# Redesigning a Minibinder Against a MarR Family Protein, Step by Step

The target is a MarR family protein from Alphaproteobacteria, and the sequence shown may be only one domain of it. Proteins of this family are best known as DNA-binding regulators of transcription.

Target sequence: MLDNAAFANRTTEASPVTSGLENYHELTRLIERLHRRFLDVLRGELNRREIEDINAVQALLLVNIGDEEINVRELMNRGYYLGSNASYNLKKLVETGYIVQQKSPHDRRATLISVTEKGRELCRAIDLFEKKQEEALGKQNPPFDLNETHQTLRRLERFWSDLMNYGL

The site is a mixed surface. Two helices supply Val72, Arg73, Met76 and Asn77, then Ala86, Ser87, Leu90, Lys91 and Val94. Strands add Gln101, Gln102, Lys103, Thr111 and Ile113. A loop brings His106, Asp107, Arg108, Arg109 and Ala110, and the chain's end contributes Leu163 to Gly167. The site therefore offers greasy patches, several positive charges and exposed backbone.

The binder is a minibinder of 84 residues with three helices.

Starting binder: GDEEEEQLDWELYLKLVDLFNAHEETFVYLRLNTNAPDELIEAWDEIKSVFFSDDNKDQSMIDFYFEMLGLFKNFEDIVYKYYG

Modelled complex:
């Protein structure tokens, strides 16, 4: 690293202080790009593994189910993205053997889903891939602060959730 | 049989998910782009309350589905009342 001050001046941090509104606009556009980039990265890993019967959104859904036996309403209640067509994605995951569905023995109003062994193998592969990403982030200069980032994004998530329910 | 009933329940459940998402999209649009009336907000709160409730676990899937259809219809009637 030749000069940390020079690198700061060549980044977005070197830009003049902008208005709060301009910062907000930049943030919302960045969030959209980050979502797309994350899905592209996951797509690339599926491609490297020559996995063609599942897409990135569906793979993320598997990860979000994890080791649980849960109903779809619980996934929705947790705010997990099910894709633009939730029923299609869930049907496809059942058809391709990544999840199974069964009636709940305790709630007649619920169908439970859980990840199969096929799905768990993919989840383990994704977990390994994410571990490598986390390690690479830890080696950056300056190091990436995952905890601070997570806390800030959770506060923004709460703000938008409140806006949807209660307005300003 | 039992397998046919389970498949029907799965299909009804997925339709309910799609209906919920569609009505949520409408609610969010109206909430953010209009002065949504309290009546609409309350109808949406009831939909969420029933949809996510852990109560009434003895209710059949088909009865749950039709209860939710009734709530969605009430929501739609309120939208029509205020927005035409």
């Amino acid at each position: 690293m030749l000069d940390n001050a020079a690198f700061a001046n060549r980044t977005t941090e070197a830009s003049p202080v902008t208005s709060g509104l301009e910062n907000y606009h930049e943030l919302t556009r960045l969030i959209e790009r980050l979502h797309r980039r994350f899905l592209d990265v996951l797509r690339g890993e599926l491609n490297r593994r020559e996995i063609e019967d599942i897409n990135a959104v569906q793979a993320l859904l598997l990860v979000n189910i994890g080791d649980e036996e849960i109903n779809v309403r619980e996934l929705m209640n947790r705010g997990y993205y099910l894709g633009s067509n939730a029923s299609y994605n869930l049907k496809k995951l059942v058809e391709t053997g990544y999840i199974v569905q069964q009636k709940s023995p305790h709630d007649r109003r619920a169908t439970l889903i859980s990840v199969t062994e096929k799905g768990r193998e993919l989840c383990r592969a994704i977990d390994l891939f994410e571990k490598k990403q986390e390690e690479a982030l830890g080696k950056q200069n300056p190091p990436f602060d995952l905890n601070e980032t997570h806390q800030t994004l959770r506060r923004l998530e709460r703000f938008w959730s409140d806006l949807m329910n209660y307005g300003l | 049989g039992d397998e046919e009933e389970e498949q029907l329940d799965w299909e009804l459940y997925l339709k309910l998910v799609d209906l919920f998402n569609a009505h949520e999209e409408t609610f969010v649009y109206l909430r953010l782009n209009t002065n949504a009336p309290d009546e609409l907000i309350e109808a949406w709160d009831e939909i969420k309350s029933v949809f996510f409730s852990d109560d009434n676990k003895d209710q059949s899937m088909i009865d749950f589905y039709f209860e939710m259809l009734g709530l969605f219809k009430n929501f739609e009637d309120i939208v029509y009342k205020y927005y035409g």

Its first helix lies across the target's helices and strands, while its second and third helices, with the loop between them, meet Arg73 and the Arg108–Arg109 stretch. Structures and outcomes alike are computed by models, not measured, so experiments might show different effects on binding. Each step tests one or more substitutions on the current lead, which is replaced only when a variant ranks better.

## 1. Trp10Tyr, Asp55Gln and Gln59Val

Problem: In the binder's first helix, Trp10 packs against the target's Leu90, Val94, Gln101, Thr111 and Ile113. In the loop, Asp55 bonds to Arg109 through its backbone, and Gln59 packs on Arg109 while also pairing with it backbone to backbone. What happens when they become Tyr, Gln and Val?

Solution: The triple variant ranks worse in the predictions, so the starting design remains the current lead. Tyr10 gains a hydrogen bond to the backbone of Leu90 but no longer packs on that residue. Gln55 keeps its backbone bond, whereas Val59 loses its own. A likely factor is the smaller aromatic surface at position 10, though the three substitutions are not separated.

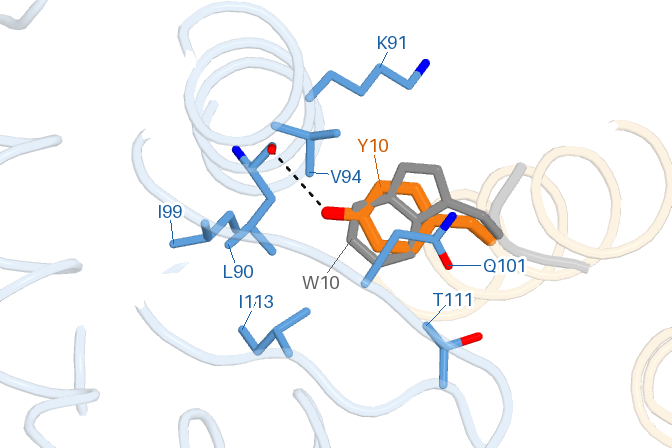
Close-up of Trp10Tyr, with the old side chain in gray, the new one in orange and target residues including Leu90, Val94, Gln101, Thr111 and Ile113 in blue. These views use one predicted model apiece and draw its polar contacts as dashes; the text follows the consensus of the predictions, so the two can differ.

## 2. Tyr13Glu, Asp45Asn and Ile62Glu

Problem: Tyr13, one turn along from Trp10, packs on the target's Val72, Arg73 and Thr111. It also hydrogen-bonds to the side chains of Asn71 and Arg73 and to the backbone of Val72 and Arg73. Binder residues Asp45 and Ile62 have no lasting contact with the target. Does the design gain or lose with Glu13, Asn45 and Glu62?

Solution: The modelled interface improves, and this variant becomes the current lead, carrying all three substitutions. Glu13 keeps its packing on Val72 and forms a salt bridge with Arg73, giving up Tyr's hydrogen bonds. Opposite charges offer one plausible reason, but Asn45 and Glu62 arrive in the same step and may matter without touching the target.

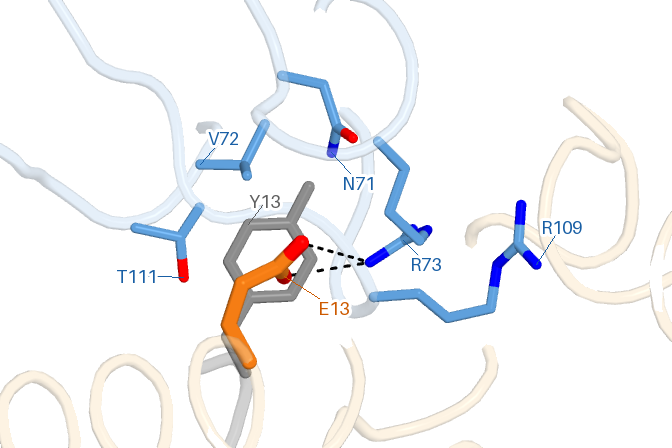
Close-up of Tyr13Glu, drawn with the target's Asn71, Val72, Arg73, Arg109 and Thr111.

## 3. Arg31Gln

Problem: Near the end of the first helix, the binder's Arg31 packs on the target's Tyr166 and hydrogen-bonds to that residue's backbone. Does the position need a positive charge?

Solution: The computed ranking hardly moves, and the current lead stays. Gln31 still packs on Tyr166 and bonds to its backbone, while adding a backbone bond at Asn165 and packing on Gly167. Both side chains are long and polar, which probably suffices here; the charge itself seems to add little.

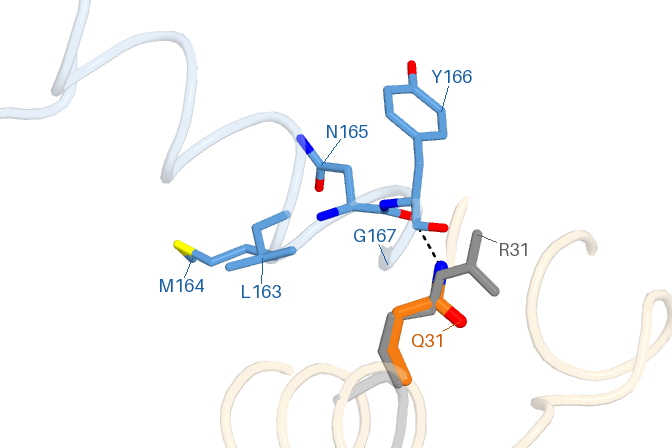
Close-up of Arg31Gln, drawn with the target's Leu163, Met164, Asn165, Tyr166 and Gly167.

## 4. Trp10Leu, Gln59Trp and Met61Asp

Problem: Trp10 now reaches Val72 as well as Leu90, Val94, Gln101, Thr111 and Ile113 on the target. Gln59 packs on Arg109. Met61, at the start of the third helix, also packs on Arg109 and pairs with Arg108 backbone to backbone. How does the complex respond to Leu, Trp and Asp at these positions?

Solution: This step is predicted to destabilize the complex by a large margin, so the lead is unchanged. Leu10 packs only on Gln101, Trp59 makes just glancing contact with Arg108 and Arg109, and Asp61 trades its former contacts for a salt bridge with Lys103. Glu5 loses its own salt bridge to that lysine, and Glu6 loses contacts nearby. Leu's smaller side chain probably leaves much of the greasy patch uncovered, although the other two substitutions may share the blame.

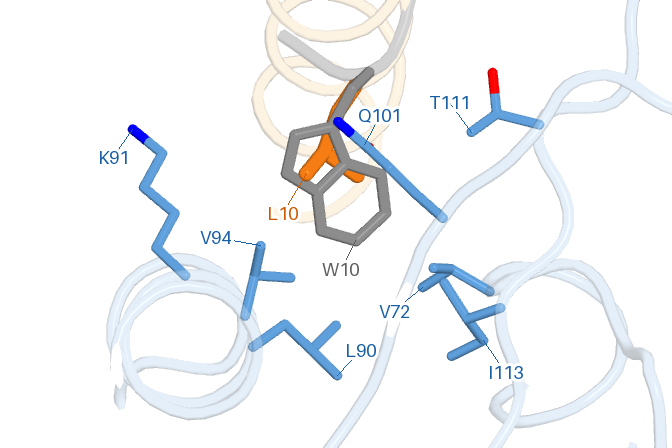
Close-up of Trp10Leu, drawn with target residues including Val72, Leu90, Val94, Gln101, Thr111 and Ile113.

## 5. Glu6Thr

Problem: Glu6 of the binder packs on the target's Gln102 and Lys103 and hydrogen-bonds to the backbone of Lys103. Can a shorter, uncharged Thr replace it?

Solution: The two designs come out about level in the modelled ranking, and the current lead is kept. Thr6 still packs on both residues but loses the hydrogen bond. That bond is apparently worth little in the model, or its loss is offset by something the contacts do not show.

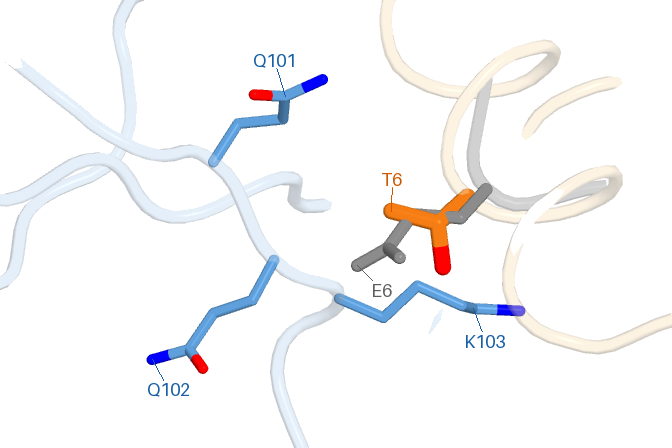
Close-up of Glu6Thr, drawn with the target's Gln101, Gln102 and Lys103.

## 6. Phe27Met, Phe52Val and Phe64Val

Problem: Three binder phenylalanines are replaced together. Phe27 only grazes the target's Met164, Phe52 packs on Arg73, Met76 and Asn77, and Phe64 packs on Arg73 and Arg109. What do smaller, non-aromatic side chains do?

Solution: The variant scores far below the current lead, which stays in place. Val52 touches only Asn77, Val64 only Arg109, and Met27 nothing steadily. New contacts from Arg31 and Asp54 do not make up the difference. The loss of aromatic bulk around Arg73 is a reasonable suspect, but the step cannot say which phenylalanine matters most.

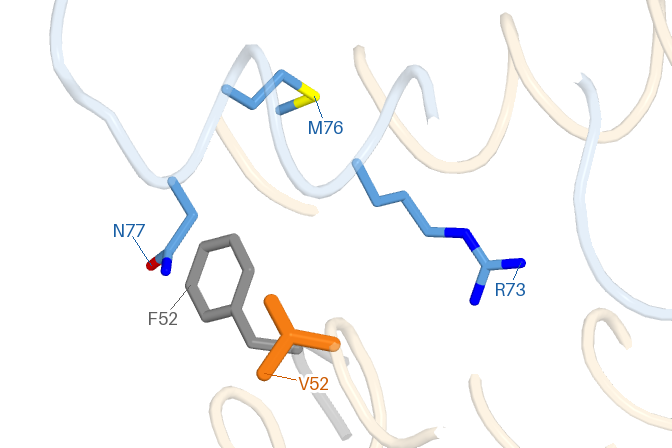
Close-up of Phe52Val, drawn with the target's Arg73, Met76 and Asn77.

## 7. Asn21Met

Problem: Asn21, midway along the first helix, lightly brushes the target's Met76 and Ala86. Would a larger, greasy side chain make more of this spot?

Solution: The predicted interaction is essentially unchanged, and the lead carries on as before. Met21 does pack properly on Ala86, yet the extra contact brings no visible benefit. A single small partner such as Ala86 perhaps offers too little surface to matter.

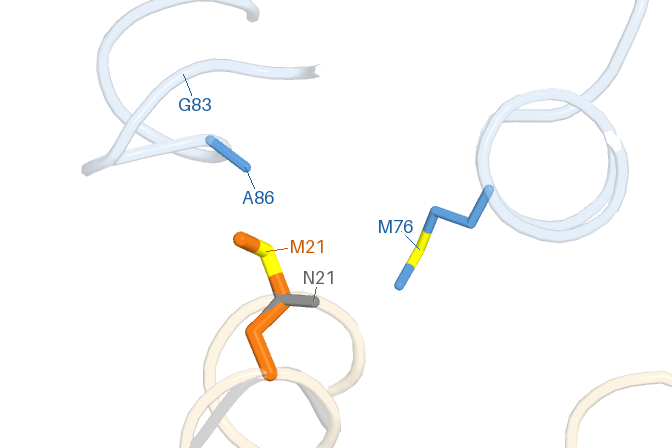
Close-up of Asn21Met, drawn with the target's Met76, Gly83 and Ala86.

## 8. Glu24Ala

Problem: Glu24 has only a passing contact with the target's Met164. Is anything lost by trimming it to Ala?

Solution: Nothing noticeable: the variant is modelled as roughly equal, and the current lead stands. Ala24 has no steady contact, while Glu13 picks up a hydrogen bond to Asn71. A charged side chain has little to offer a greasy methionine, which fits the small effect of removing it.

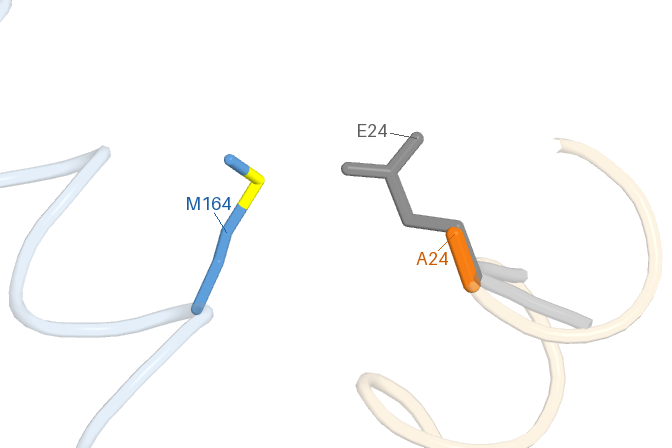
Close-up of Glu24Ala, drawn with the target's Met164.

## 9. Glu6Leu, Phe20Leu and Phe52Met

Problem: Glu6 packs on the target's Gln102 and Lys103 and bonds to the backbone of Lys103. Phe20 packs on Met76, and Phe52 covers Arg73, Met76 and Asn77. What follows when Leu, Leu and Met take their places?

Solution: The modelled interaction gets weaker, and the lead is retained. Leu6 actually spreads further, onto Gln101 and Thr111, and Leu20 still meets Met76. Met52, however, keeps only Arg73, and Glu13 loses its salt bridge with that arginine. The thinner contact at position 52 may contribute, but the step does not isolate it.

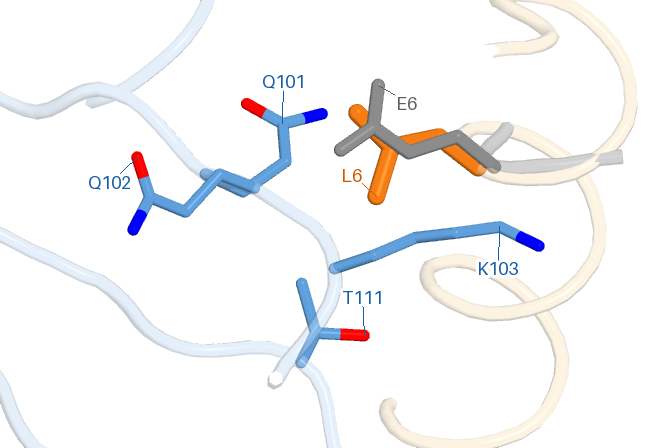
Close-up of Glu6Leu, drawn with the target's Gln101, Gln102, Lys103 and Thr111.

## 10. Leu14Lys, Glu24Lys and Phe27Gln

Problem: Leu14 packs on the target's Ser87, Leu90 and Lys91. Glu24 and Phe27 both do no more than graze Met164. How does the interface take Lys, Lys and Gln?

Solution: The variant ranks worse in the computed comparison, leaving the lead as it is. Lys14 holds on to Ser87 and Leu90 but not Lys91, and hydrogen bonds from Asp18 and Arg31 disappear. Placing a positive charge near the target's Lys91 is a likely handicap, with the caveat that three residues change at once.

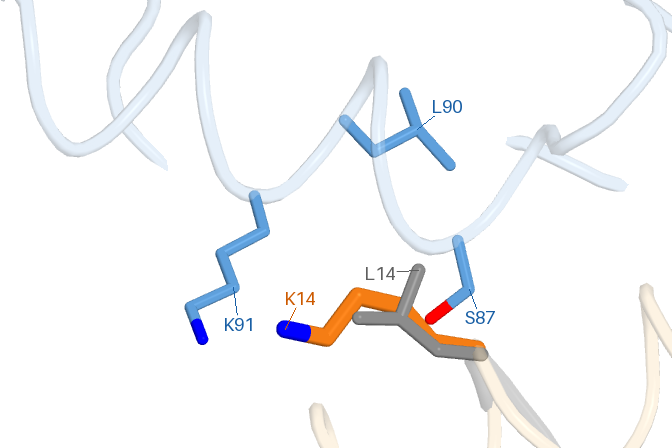
Close-up of Leu14Lys, drawn with the target's Ser87, Leu90 and Lys91.

## 11. Gln59His

Problem: In the binder's loop, Gln59 packs on the target's Arg109. Does His do this job any differently?

Solution: The prediction shows no real difference, so the current lead remains. His59 packs on the same arginine, and Glu13 gains a hydrogen bond to Asn71. Both side chains are polar and of moderate size, which may be why they are interchangeable here.

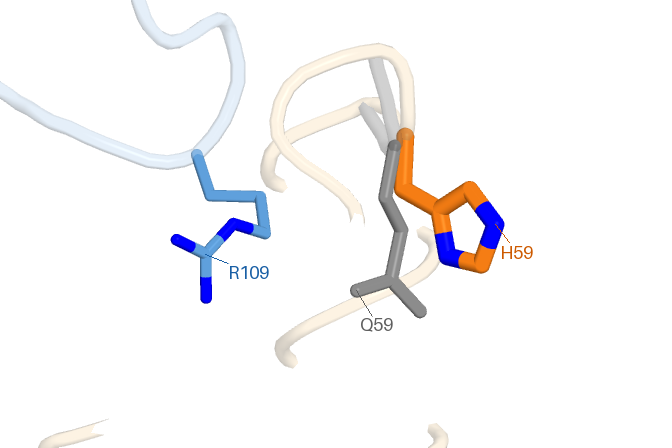
Close-up of Gln59His, drawn with the target's Arg109.

## 12. Glu13Met

Problem: Glu13 packs on the target's Val72 and forms a salt bridge with Arg73. What happens when Met removes the charge?

Solution: The substitution is predicted to stabilize the complex, and the Met13 design becomes the current lead. Met13 packs on Val72, Arg73 and Thr111. Elsewhere, Ser53 gains a backbone bond to Arg73 and Met61 packs on Ala110, while Trp10 lets go of Val72. Since this is a lone substitution, the gain belongs to it; broader greasy packing probably outweighs the lost salt bridge.

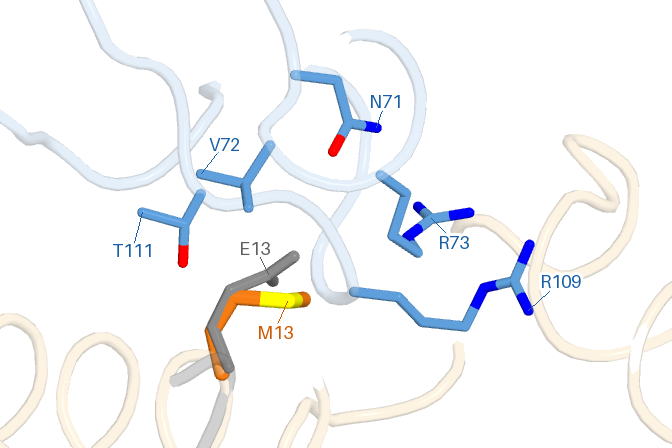
Close-up of Glu13Met, drawn with the target's Asn71, Val72, Arg73, Arg109 and Thr111.

## 13. Asn21Leu, Ser53Asp and Lys57Tyr

Problem: Asn21 brushes the target's Met76 and Ala86. Ser53 uses its backbone to bond to Arg73 and Arg109. Lys57 packs on Asp107 and pairs with Arg108 backbone to backbone. Do Leu, Asp and Tyr shift the balance?

Solution: The modelled interface neither gains nor loses appreciably, and the lead is not replaced. Leu21 packs on Met76, while Asp53 and Tyr57 reproduce the contacts of the residues they replace. Those loop contacts rely largely on the backbone, which likely makes the side chains easier to exchange.

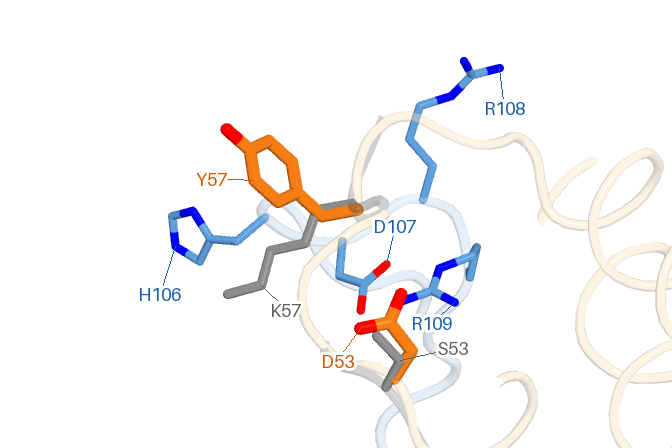
Close-up of Lys57Tyr and Ser53Asp, drawn with the target's His106, Asp107, Arg108 and Arg109.

## 14. Asp18Ser

Problem: Asp18 of the first helix hydrogen-bonds to the target's Ser87. Is this bond needed?

Solution: Apparently not by much: the variant ranks about even in the predictions, and the current lead continues. Ser18 barely meets Ser87, but the backbone of Leu14 now bonds to that residue, even as Leu14 stops packing on Leu90. The replacement bond may offset the lost one.

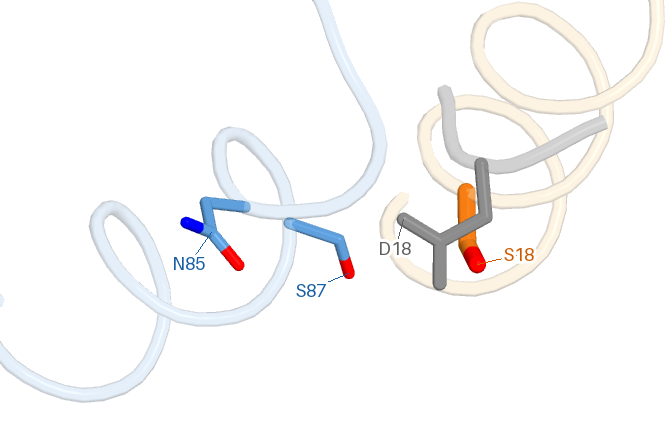
Close-up of Asp18Ser, drawn with the target's Asn85 and Ser87.

## 15. Leu14Gln, Val17Ile and Asp58Glu

Problem: Leu14 packs on the target's Ser87, Leu90 and Lys91, and Val17 on Met76 and Ala86. Asp58 bonds to Arg108 through its backbone. What is the combined effect of Gln, Ile and Glu?

Solution: The modelled interface deteriorates, so the lead holds its place. Gln14 reaches only Ser87. Ile17 keeps both partners and adds Val72, and Glu58 retains its backbone bond. With contacts lost only at position 14, a polar side chain facing Leu90 is the likelier weakness, though not a proven one.

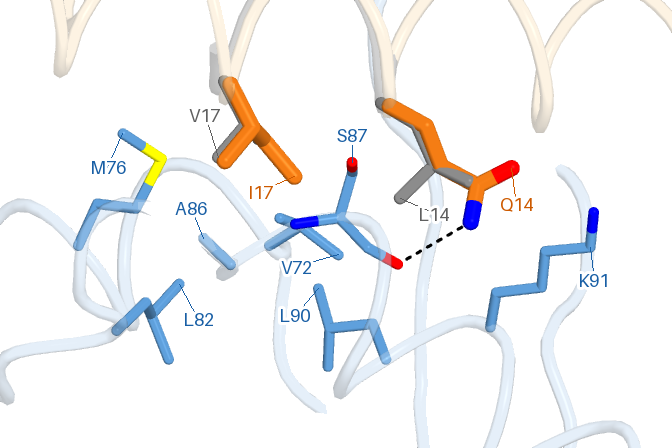
Close-up of Val17Ile and Leu14Gln, drawn with target residues including Val72, Met76, Ala86, Ser87, Leu90 and Lys91.

## 16. Ser53Asp, Met61Trp and Phe64Asp

Problem: Ser53 bonds to the target's Arg73 and Arg109 through its backbone. Met61 packs on Arg109 and Ala110 and pairs with the backbone of Arg108, while Phe64 packs on Arg73 and Arg109. Can Asp, Trp and Asp serve this arginine-rich corner?

Solution: The variant ranks far worse by prediction, and the current lead survives. Asp64 forms salt bridges with both arginines, yet Trp61 loses the backbone pairing and Ala110, and Asp53 loses its bond to Arg73. Charge pairing with the arginines evidently does not rescue this combination. Which substitution costs most is unresolved.

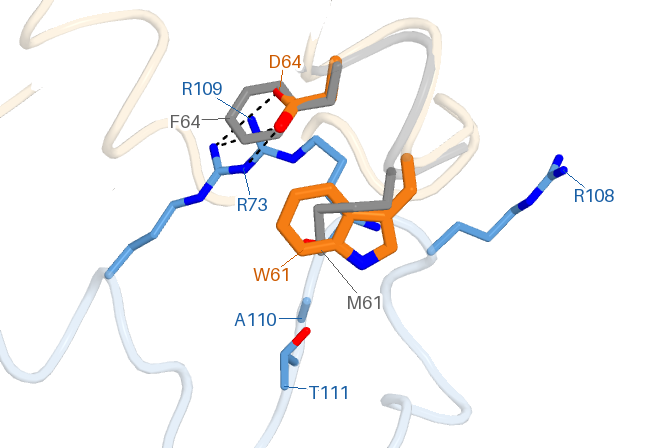
Close-up of Met61Trp and Phe64Asp, drawn with the target's Arg73, Arg108, Arg109, Ala110 and Thr111.

## 17. Glu6His, Met13Tyr and Ser60Asp

Problem: Glu6 packs on the target's Gln102 and Lys103 and bonds to the backbone of Lys103. Met13 packs on Val72, Arg73 and Thr111, and Ser60 only skims Arg108 and Arg109. What do His, Tyr and Asp bring?

Solution: A large predicted weakening follows, and the lead is kept. On paper the contacts look richer: His6 adds Gln101, and Tyr13 matches Met's packing while regaining hydrogen bonds to Asn71 and to the backbone of Val72 and Arg73. Against this, Glu5 loses its salt bridge with Lys103 and Ser53 its bond to Arg73. These losses may contribute, but the contacts do not fully explain so large a drop.

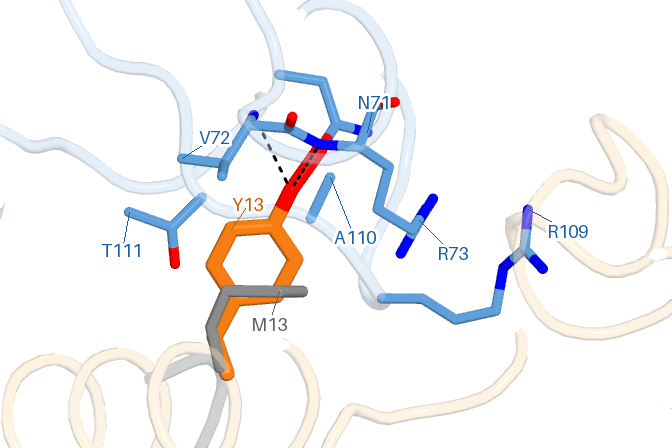
Close-up of Met13Tyr, drawn with the target's Asn71, Val72, Arg73, Arg109, Ala110 and Thr111.

## 18. Asp18Thr

Problem: Asp18 hydrogen-bonds to the target's Ser87. How does Thr compare at this position?

Solution: It comes out much the same in the modelled ranking, and the current lead does not change. Thr18 has only slight contact with Ser87, while the backbone of Leu14 bonds to it. As with Ser, that new bond may compensate for the missing one.

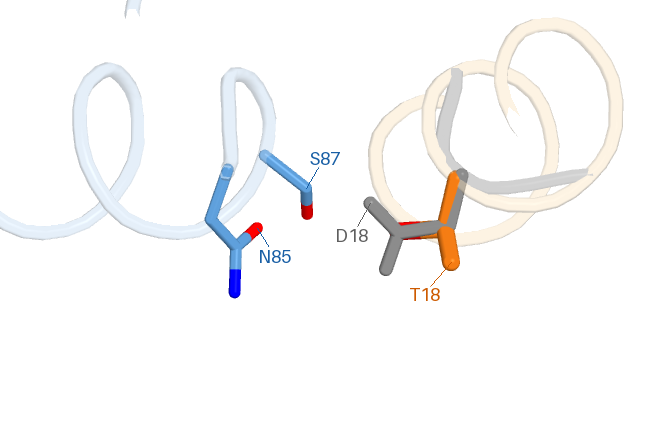
Close-up of Asp18Thr, drawn with the target's Asn85 and Ser87.

## The best design and what the target wants

The overall best is the lead set by Glu13Met. It differs from the start by Tyr13Met, Asp45Asn and Ile62Glu, and is predicted to rank far better than the starting design.

Final binder: GDEEEEQLDWELMLKLVDLFNAHEETFVYLRLNTNAPDELIEAWNEIKSVFFSDDNKDQSMEDFYFEMLGLFKNFEDIVYKYYG

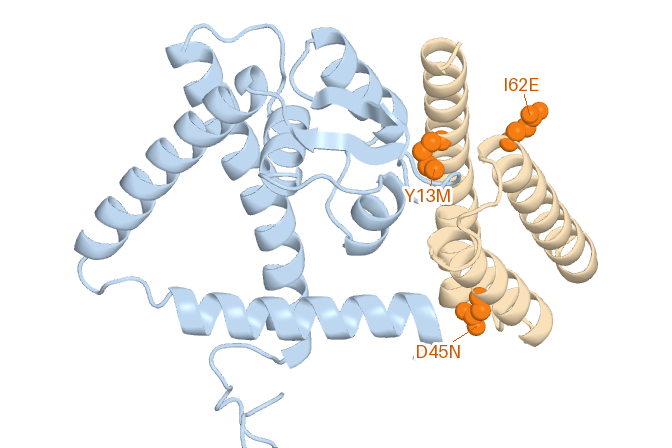
The whole final complex, with the target in pale blue, the binder in pale orange and the side chains that differ from the start as orange spheres.

The predictions favor a greasy first helix. Position 10 appears to want a large aromatic, with Trp covering Leu90, Val94, Thr111 and Ile113; Tyr and Leu both appear in weaker designs, though always in company. Position 13 favors Met over Glu when tested alone, and Tyr appears only in lower-ranked designs. Position 14 seems to suit Leu, since Lys and Gln each accompany a decline.

Around Arg73 and Arg109, the models favor keeping Phe52, Met61 and Phe64. Every variant that changes them ranks lower, but none isolates a single position. Acidic replacements at 61 and 64 look risky even where they form salt bridges. Glu5 and Asp9 are different: in the best design they pair with Lys103, a sensible match of charges.

Other positions look forgiving. Singly, Glu6Thr, Asp18Ser, Asp18Thr, Asn21Met, Glu24Ala, Arg31Gln and Gln59His all leave the prediction about level, so these are places to adjust other properties. In the loop, backbone bonds to Arg108 and Arg109 matter more visibly in the contacts than side-chain identity does. What the predictions advise against is shrinking or charging the greasy core, or judging a substitution by its number of hydrogen bonds alone.